Swapping side chains in a minibinder for a dual specificity phosphatase

The target is dual specificity protein phosphatase 22-like isoform X3, from Bilateria, or possibly one domain of it: MMNKVSHLNPLTKVLHGFYVGSYRDSKDLDQLRQNGITHILAIHDTARKLFDDKEYLCILAADTPSQNLLKYFPICNDFIHEARLQGGQVLVHCLAGMSRSVAIAVAYVMSVTSLEWKEALNAVRGARAVANPNSGFQRQLQDFSGDRVAEVRKEKEFKRSSGSNP

The starting binder is a 76-residue helical miniprotein: GIEELKKAFEDFYNSLPEEQRKFLAYAKEVLEDESGDFDEIVMALKEVEQALKDSMTPENFELYEKLYNAAKKMAQ

A model of the two together, with the target as the first chain:
């Protein structure tokens, strides 16, 4: 039985069916069960599938400004959006749930809303106060917000009609 | 050893404003875990380094660095 009482930063609902959290949240069976988590996107240095009954996308990535996350935004968006369309509940996590997973979450929010990158980041911060992607990830989110996010929105038009606001 | 690190970390943690404590909460949870992984503690501390640097006095950030380096040593 889990006796850890400190969920000072528990997993956080960002949108219907979409959560951000820490590595410890991703192992917390009570939180996973309480929120009906069916899909886990793990993005950190040792990301791997932990539970057989959940669908995983695992991305090996460091929390450094030079780490390229921009190339992962499309596949992450597809994973998250497809899961939500099927009625699933998605957790995106890294180690502390502050940087890598937040960058992925912000890119997804940008893709299914009309929010600019800073507005999307502020929306995620409103739900999860510790959200603080590193400066390189913020630059990559800014790069994504221009012509690139417009292309994603056009390719995923059904995502806008089904994605709901944050 | 580990008991000294836990004590120093807890004293440091409790000395901070709530906003700064929130950044360290995950590392605190990992450090208090009996099966704690020091590599995980080091990674958790590294992830919050910039947020703390931006919000702490230089004196408090030096204390953070001492704790970070102590954790790195134990992870070796």
């Amino acid at each position: 039985m889990m006796n850890k009482v400190s969920h000072l930063n528990p997993l956080t609902k960002v949108l219907h069916g979409f959560y951000v959290g820490s590595y410890r949240d991703s192992k917390d069976l009570d939180q996973l069960r309480q929120n009906g988590i069916t899909h886990i996107l793990a993005i950190h240095d040792t990301a791997r599938k932990l539970f057989d009954d959940k669908e995983y996308l695992c991305i090996l990535a460091a929390d450094t400004p030079s780490q390229n996350l921009l190339k992962y935004f499309p596949i992450c968006n597809d994973f998250i959006h497809e899961a939500r369309l099927q009625g699933g509940q998605v957790l995106v996590h890294c180690l502390a749930g502050m940087s890598r997973s937040v960058a992925i979450a912000v890119a997804y929010v940008m893709s299914v809303t009309s929010l600019e990158w800073k507005e999307a980041l502020n929306a995620v911060r409103g739900a999860r106060a510790v959200a603080n992607p590193n400066s390189g990830f913020q630059r990559q989110l800014q790069d994504f917000s221009g012509d690139r996010v417009a292309e994603v929105r056009k390719e995923k038009e059904f995502k806008r009609s089904s994605g709901s606001n944050p | 050893g580990i008991e000294e690190l836990k004590k120093a970390f807890e004293d440091f943690y409790n000395s901070l404003p709530e906003e700064q404590r929130k950044f360290l909460a995950y590392a605190k949870e990992v450090l208090e875990d009996e099966s704690g992984d020091f590599d995980e503690i080091v990674m958790a501390l590294k992830e919050v380094e910039q947020a703390l640097k931006d919000s702490m006095t230089p004196e408090n950030f030096e204390l953070y660095e001492k704790l970070y380096n102590a954790a790195k040593k134990m992870a070796q």

The site centers on the target loop running from Leu95 to Arg100, flanked by Arg24, Asp63 and the stretch from Ala129 to Asn134. From the binder's second helix, Phe23 rests on target Met98 and Val130, while Tyr26 lies against target Ser22, Arg24, Leu95 and Ala96. Its third helix also meets the central loop. All structures and binding effects here are computed, not measured, and may be mistaken. Each design is compared with the parent, the best sequence up to that point.

What happens to affinity for the target when E29K+E47D is introduced into the binder?

Prediction: Affinity falls. In the parent, Glu29 forms a salt bridge with target Arg24 and a hydrogen bond to target Ser6, while Glu47 pairs with target Arg100. Lysine reverses the first charge and aspartate shortens the second side chain. Either could hurt, but the variant has no reliable modelled pose to show how.

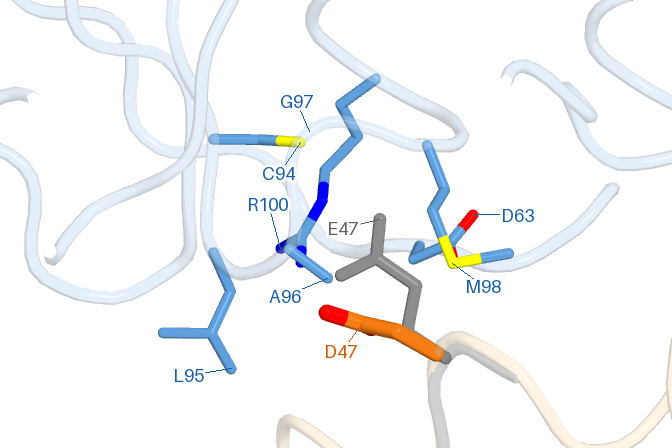
E47D overlaid on the parent's pose near target Asp63, Ala96 and Arg100, with the old side chain gray, the new one orange and target residues blue. These views use one predicted model apiece and draw its polar contacts as dashes; the description keeps to bonds found in a majority of the models.

Good or bad for binding: Q50R?

Prediction: Neither good nor bad. Binder Gln50, in the third helix, has no lasting contact. The longer arginine reaches target Asn134 and hydrogen-bonds to the backbone of Asn132, while binder Glu29 loses some contact with target Ser6. The added reach brings no clear benefit here.

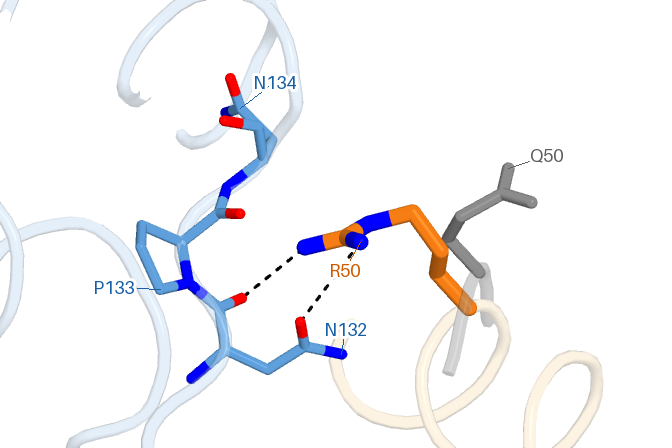
Q50R beside target Asn132, Pro133 and Asn134.

How does M43E+A51V affect this binder compared with the parent?

Prediction: It probably matches the parent. Binder Met43 lies against target Asp45 and Leu95, and glutamate keeps only the Leu95 contact. Valine at 51 just grazes target Met98 and Asn132, little more than alanine manages. The salt bridge to target Arg24 passes from binder Glu29 to Glu40, so losses and gains may cancel.

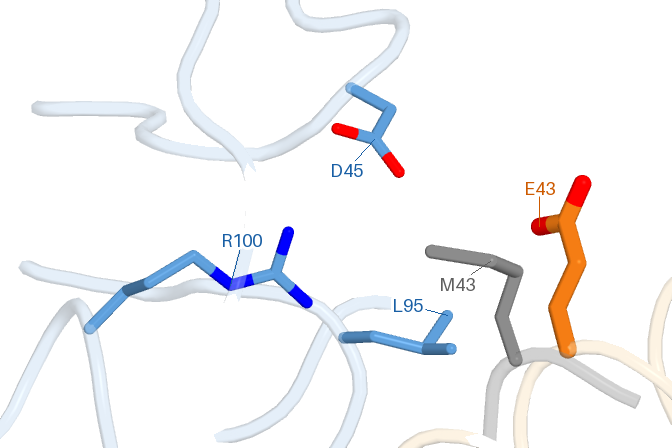
M43E near target Asp45, Leu95 and Arg100.

Does binding to the target get worse or better with E40I+E47L?

Prediction: Worse, most likely. Both swaps turn third-helix acids into hydrophobic residues. In the parent, Glu40 touches target Tyr23 and Leu95, and Glu47 bonds to target Arg100 and the Ala96 backbone. Leucine can make neither bond, a plausible cost, though the variant's placement is too uncertain to blame either swap.

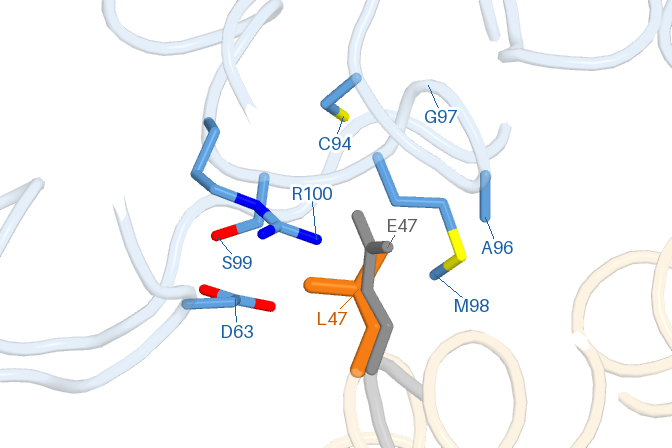
E47L overlaid on the parent's pose near target Asp63, Ala96 and Arg100.

Would V30F+D33E be a gain or a loss for binding?

Prediction: A loss. Binder Val30 brushes target Arg24, and Asp33, in the following loop, forms a salt bridge with it. Both replacements are larger and might crowd the arginine, but no dependable pose emerges to test that idea.

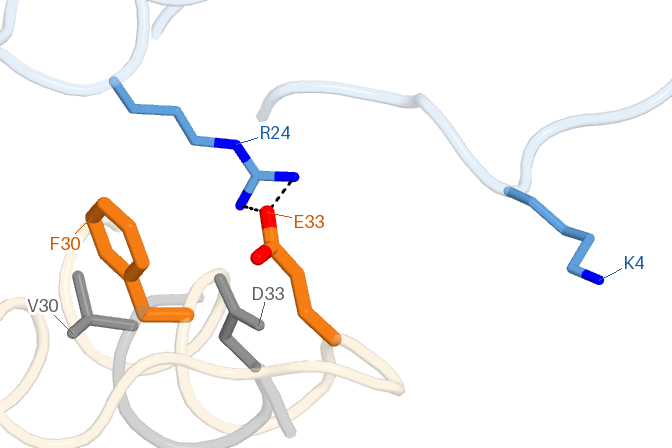
V30F+D33E with target Lys4 and Arg24.

Would the V30A variant outcompete the parent for the target?

Prediction: Yes, plausibly it would. Alanine, like valine, only skims target Arg24, and the changes appear around it. Binder Glu40 gains a salt bridge to Arg24 as Glu29 loses its own, and binder Phe23 shifts from target Val130 to Asn132. A smaller side chain that favors helices may let the second helix settle more comfortably. The V30A design becomes the parent.

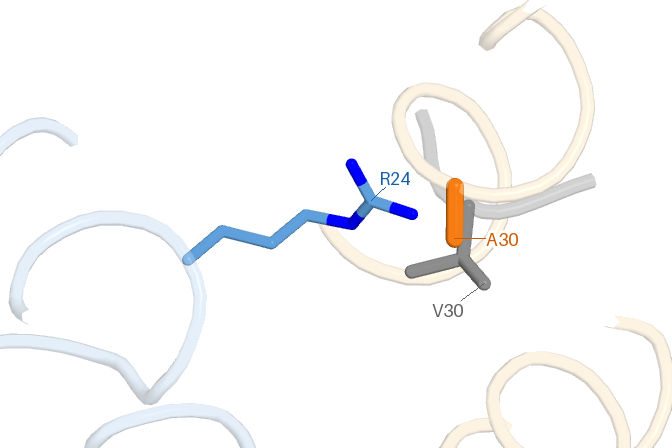
V30A beside target Arg24.

What happens to affinity when Q20D+Q50R is introduced?

Prediction: Affinity rises sharply. Binder position 20 makes no stable contact as either residue. Arg50 again reaches target Asn134 and the Asn132 backbone, and now also forms a salt bridge with target Asp63, perhaps easing that acid's repulsion of binder Glu47. Binder Lys22 and Phe23 gain contact with target Val130, and Glu47 trades its Ala96 hydrogen bond for contact with Leu95. Binder Ala25 and Val48 lose their hold on target Leu8 and Met98.

The new bridge is an appealing explanation, but Q50R alone makes no clear difference in the starting binder, so Asp20 or the Ala30 background may matter too. Both swaps join V30A in the new parent.

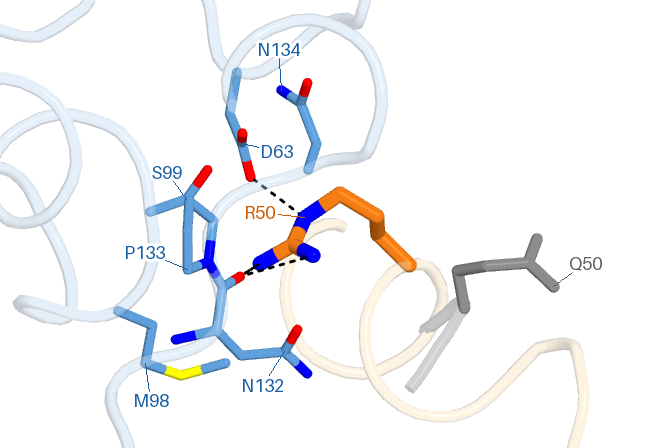
Q50R among target Asp63, Asn132 and Asn134.

Good or bad for binding: E29K+E47D on this parent?

Prediction: Very bad. Binder Glu29 now rests on target Val5, whereas lysine lies against Arg24, bringing like charges together. Asp47 keeps the salt bridge to target Arg100 and remains near Asp63, but loses glutamate's contact with Leu95. Repulsion and shorter reach could both contribute.

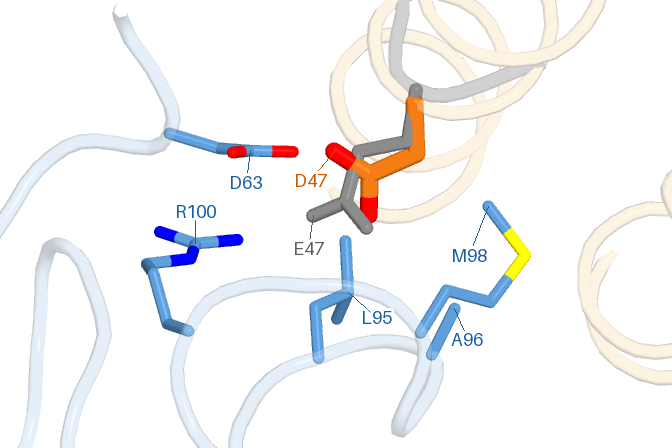
E47D near target Asp63, Leu95 and Arg100.

How does D39E compare with the parent?

Prediction: It probably matches the parent. Neither acid at this third-helix position holds on to the target, and the charge is unchanged. Binder Phe23 loses contact with target Met98 without evident cost.

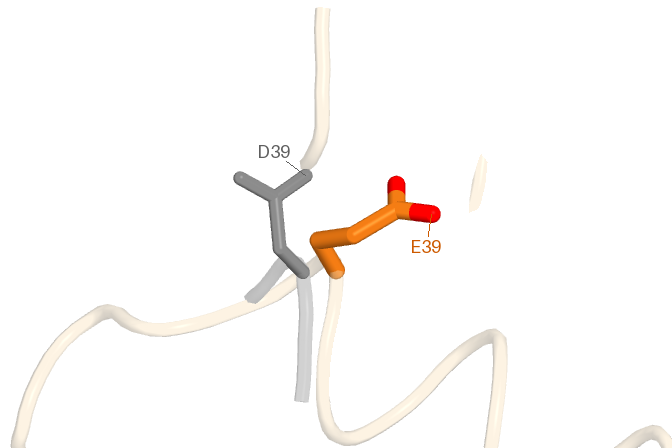
D39E, with no target residue close enough to draw.

Does binding get worse or better with M43V?

Prediction: Much worse, most likely. Binder Met43 now only lightly touches target Asp45 and Leu95, and valine sits more firmly against Leu95, so the contacts do not explain the drop. Valine branches next to the backbone and suits helices poorly. That may be why it fails where unbranched glutamate is tolerated, albeit alongside A51V in the starting binder.

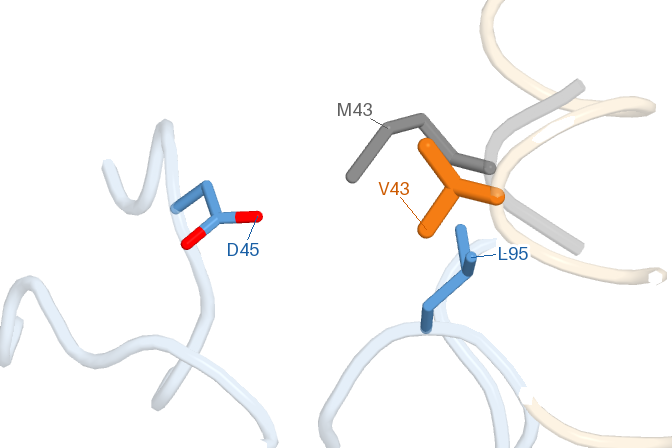
M43V beside target Asp45 and Leu95.

Would A44S be a gain or a loss for binding?

Prediction: A large loss. Binder Ala44 grazes target Leu95, and serine presses a polar side chain against that hydrophobic one. Binder Glu47 loses contact with Leu95, and Arg50 loses its bridge to target Asp63. Binder Ala25 and Val48 regain their earlier contacts without making up the difference. The added hydroxyl seems enough to unsettle the third helix's fit.

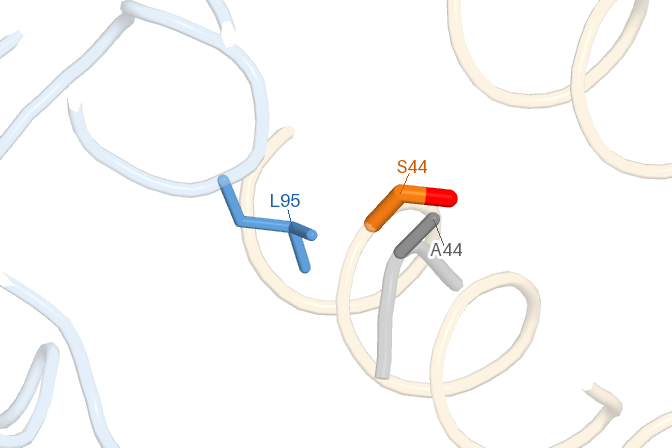
A44S beside target Leu95.

Would E29K+M43V outcompete the parent?

Prediction: No, it would plausibly lose by a wide margin. The swaps replace binder Glu29, on target Val5, and Met43, at the edge of Leu95, and the variant cannot be placed with confidence. M43V is very damaging alone, so this says little about the lysine.

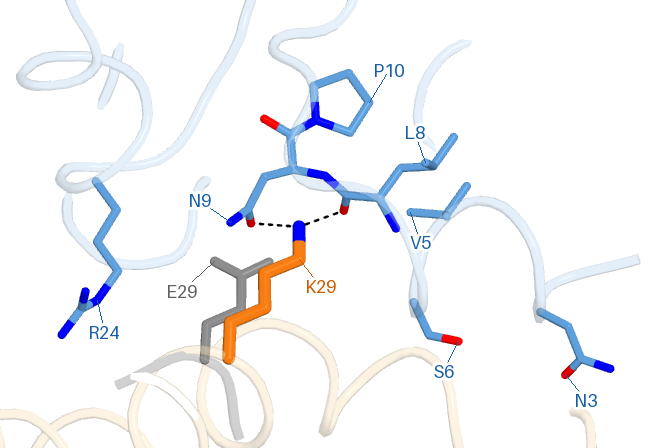
E29K near target Val5, Ser6 and Arg24.

What happens to affinity when N60Q is introduced?

Prediction: Affinity holds steady. This position in the binder's fourth helix engages the target with neither amide side chain. Binder Glu29 picks up a contact with target Leu8, to no clear effect.

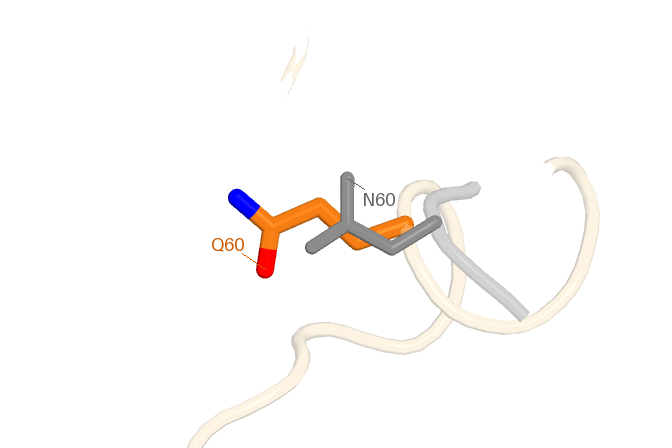
N60Q, with no target residue near enough to show.

Good or bad for binding: E47V?

Prediction: Very bad. Valine at binder position 47 touches target Met98 and removes the repulsion with Asp63, but gives up the Arg100 salt bridge and the Leu95 contact. Binder Arg50 also loses its bridge to Asp63. Glutamate appears to hold together a network of charges worth more than a new hydrophobic contact.

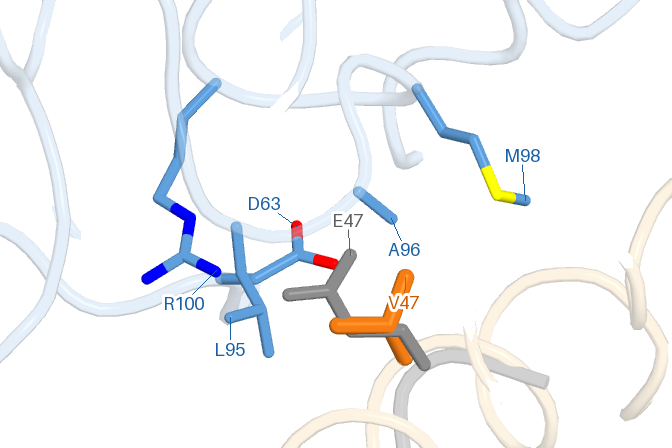
E47V near target Asp63, Met98 and Arg100.

How does E47H compare with the parent?

Prediction: It probably falls far short. Histidine at binder position 47 keeps the contact with target Leu95 and hydrogen-bonds to both Asp63 and Arg100. That looks like a good fit, but the Arg100 salt bridge is gone, which suggests that hydrogen bonds cannot replace the negative charge.

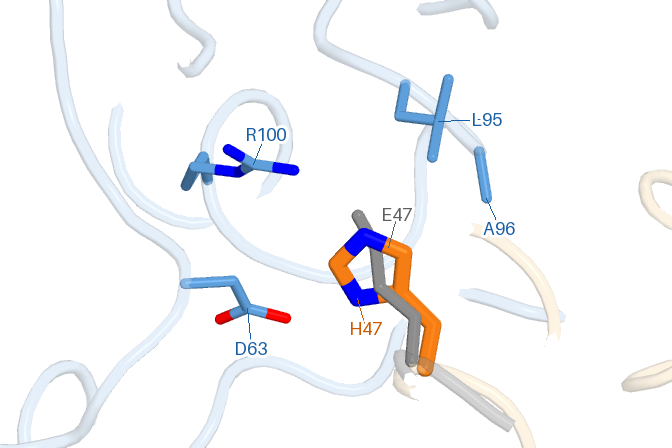
E47H with target Asp63, Leu95 and Arg100.

Does binding get worse or better with K28Y?

Prediction: Most likely neither. Binder Lys28, in the second helix, has no persistent partner. Tyrosine lies against target Met2 and hydrogen-bonds to its backbone. Chain ends are often mobile, which may be why this contact adds so little.

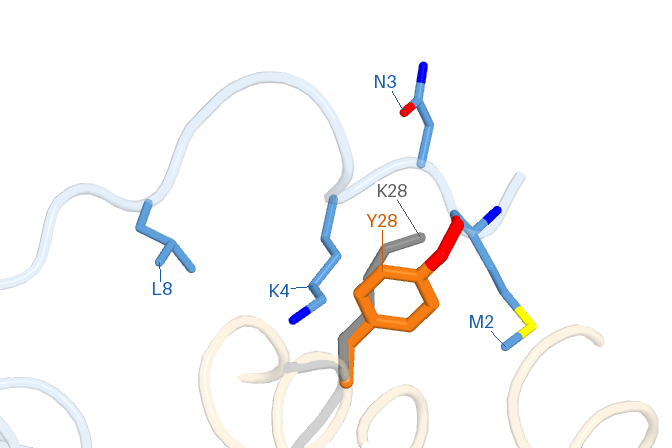
K28Y near target Met2, Asn3, Lys4 and Leu8.

Would E29K+S35P be a gain or a loss for binding?

Prediction: A loss. Binder Glu29 rests on target Val5, while lysine only brushes Val5 and Ser6. Position 35 stays clear of the target, but nearby binder Asp33 loses close contact with target Arg24. Proline may reshape the loop, or the positive charge may be unwelcome near Arg24. The two effects cannot be separated.

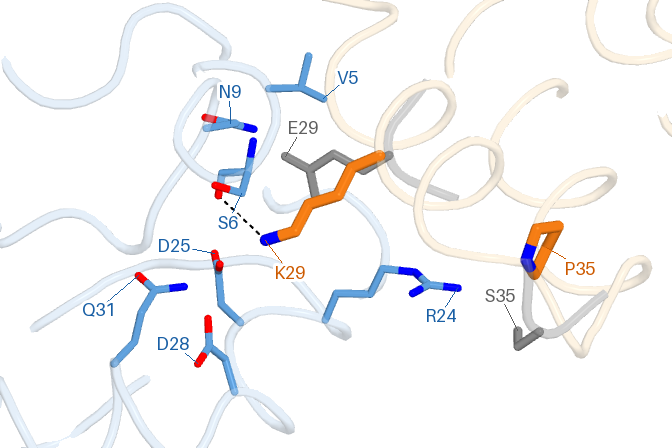
E29K+S35P near target Val5, Ser6 and Arg24.

The best design overall carries Q20D+V30A+Q50R, and is predicted to bind far better than the start, with a confidently modelled interface: GIEELKKAFEDFYNSLPEEDRKFLAYAKEALEDESGDFDEIVMALKEVERALKDSMTPENFELYEKLYNAAKKMAQ

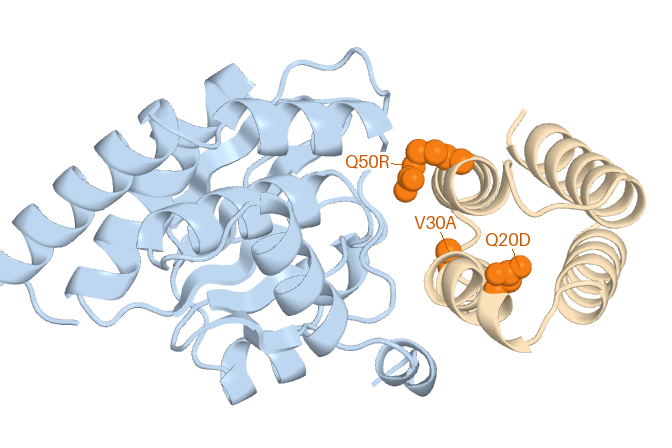
The final complex, with the target pale blue, the binder pale orange and the side chains that differ from the start as orange spheres.

What does this target want from a binder? The predictions favor a long acidic side chain at binder position 47, paired with target Arg100 and resting on Leu95. They favor arginine at 50, reaching target Asp63, Asn132 and Asn134, though its benefit appears only alongside Asp20 and Ala30. Around target Arg24, the preferred model has acids at binder positions 33 and 40 and a small alanine at 30. Binder Phe23 and Tyr26 cover target Met98, Val130, Leu95 and Ala96, with Lys22 against Ala129 and Val130, but these binder positions are never varied, so their importance is inferred from the structure.

The predictions argue against valine or histidine at binder position 47, valine at 43 and serine at 44. Lysine at 29, aspartate or leucine at 47 and phenylalanine at 30 are also suspect, though each appears only with another swap. Binder positions 28, 39 and 60 tolerate the swaps tried, and an extra contact is no guarantee of better predicted binding.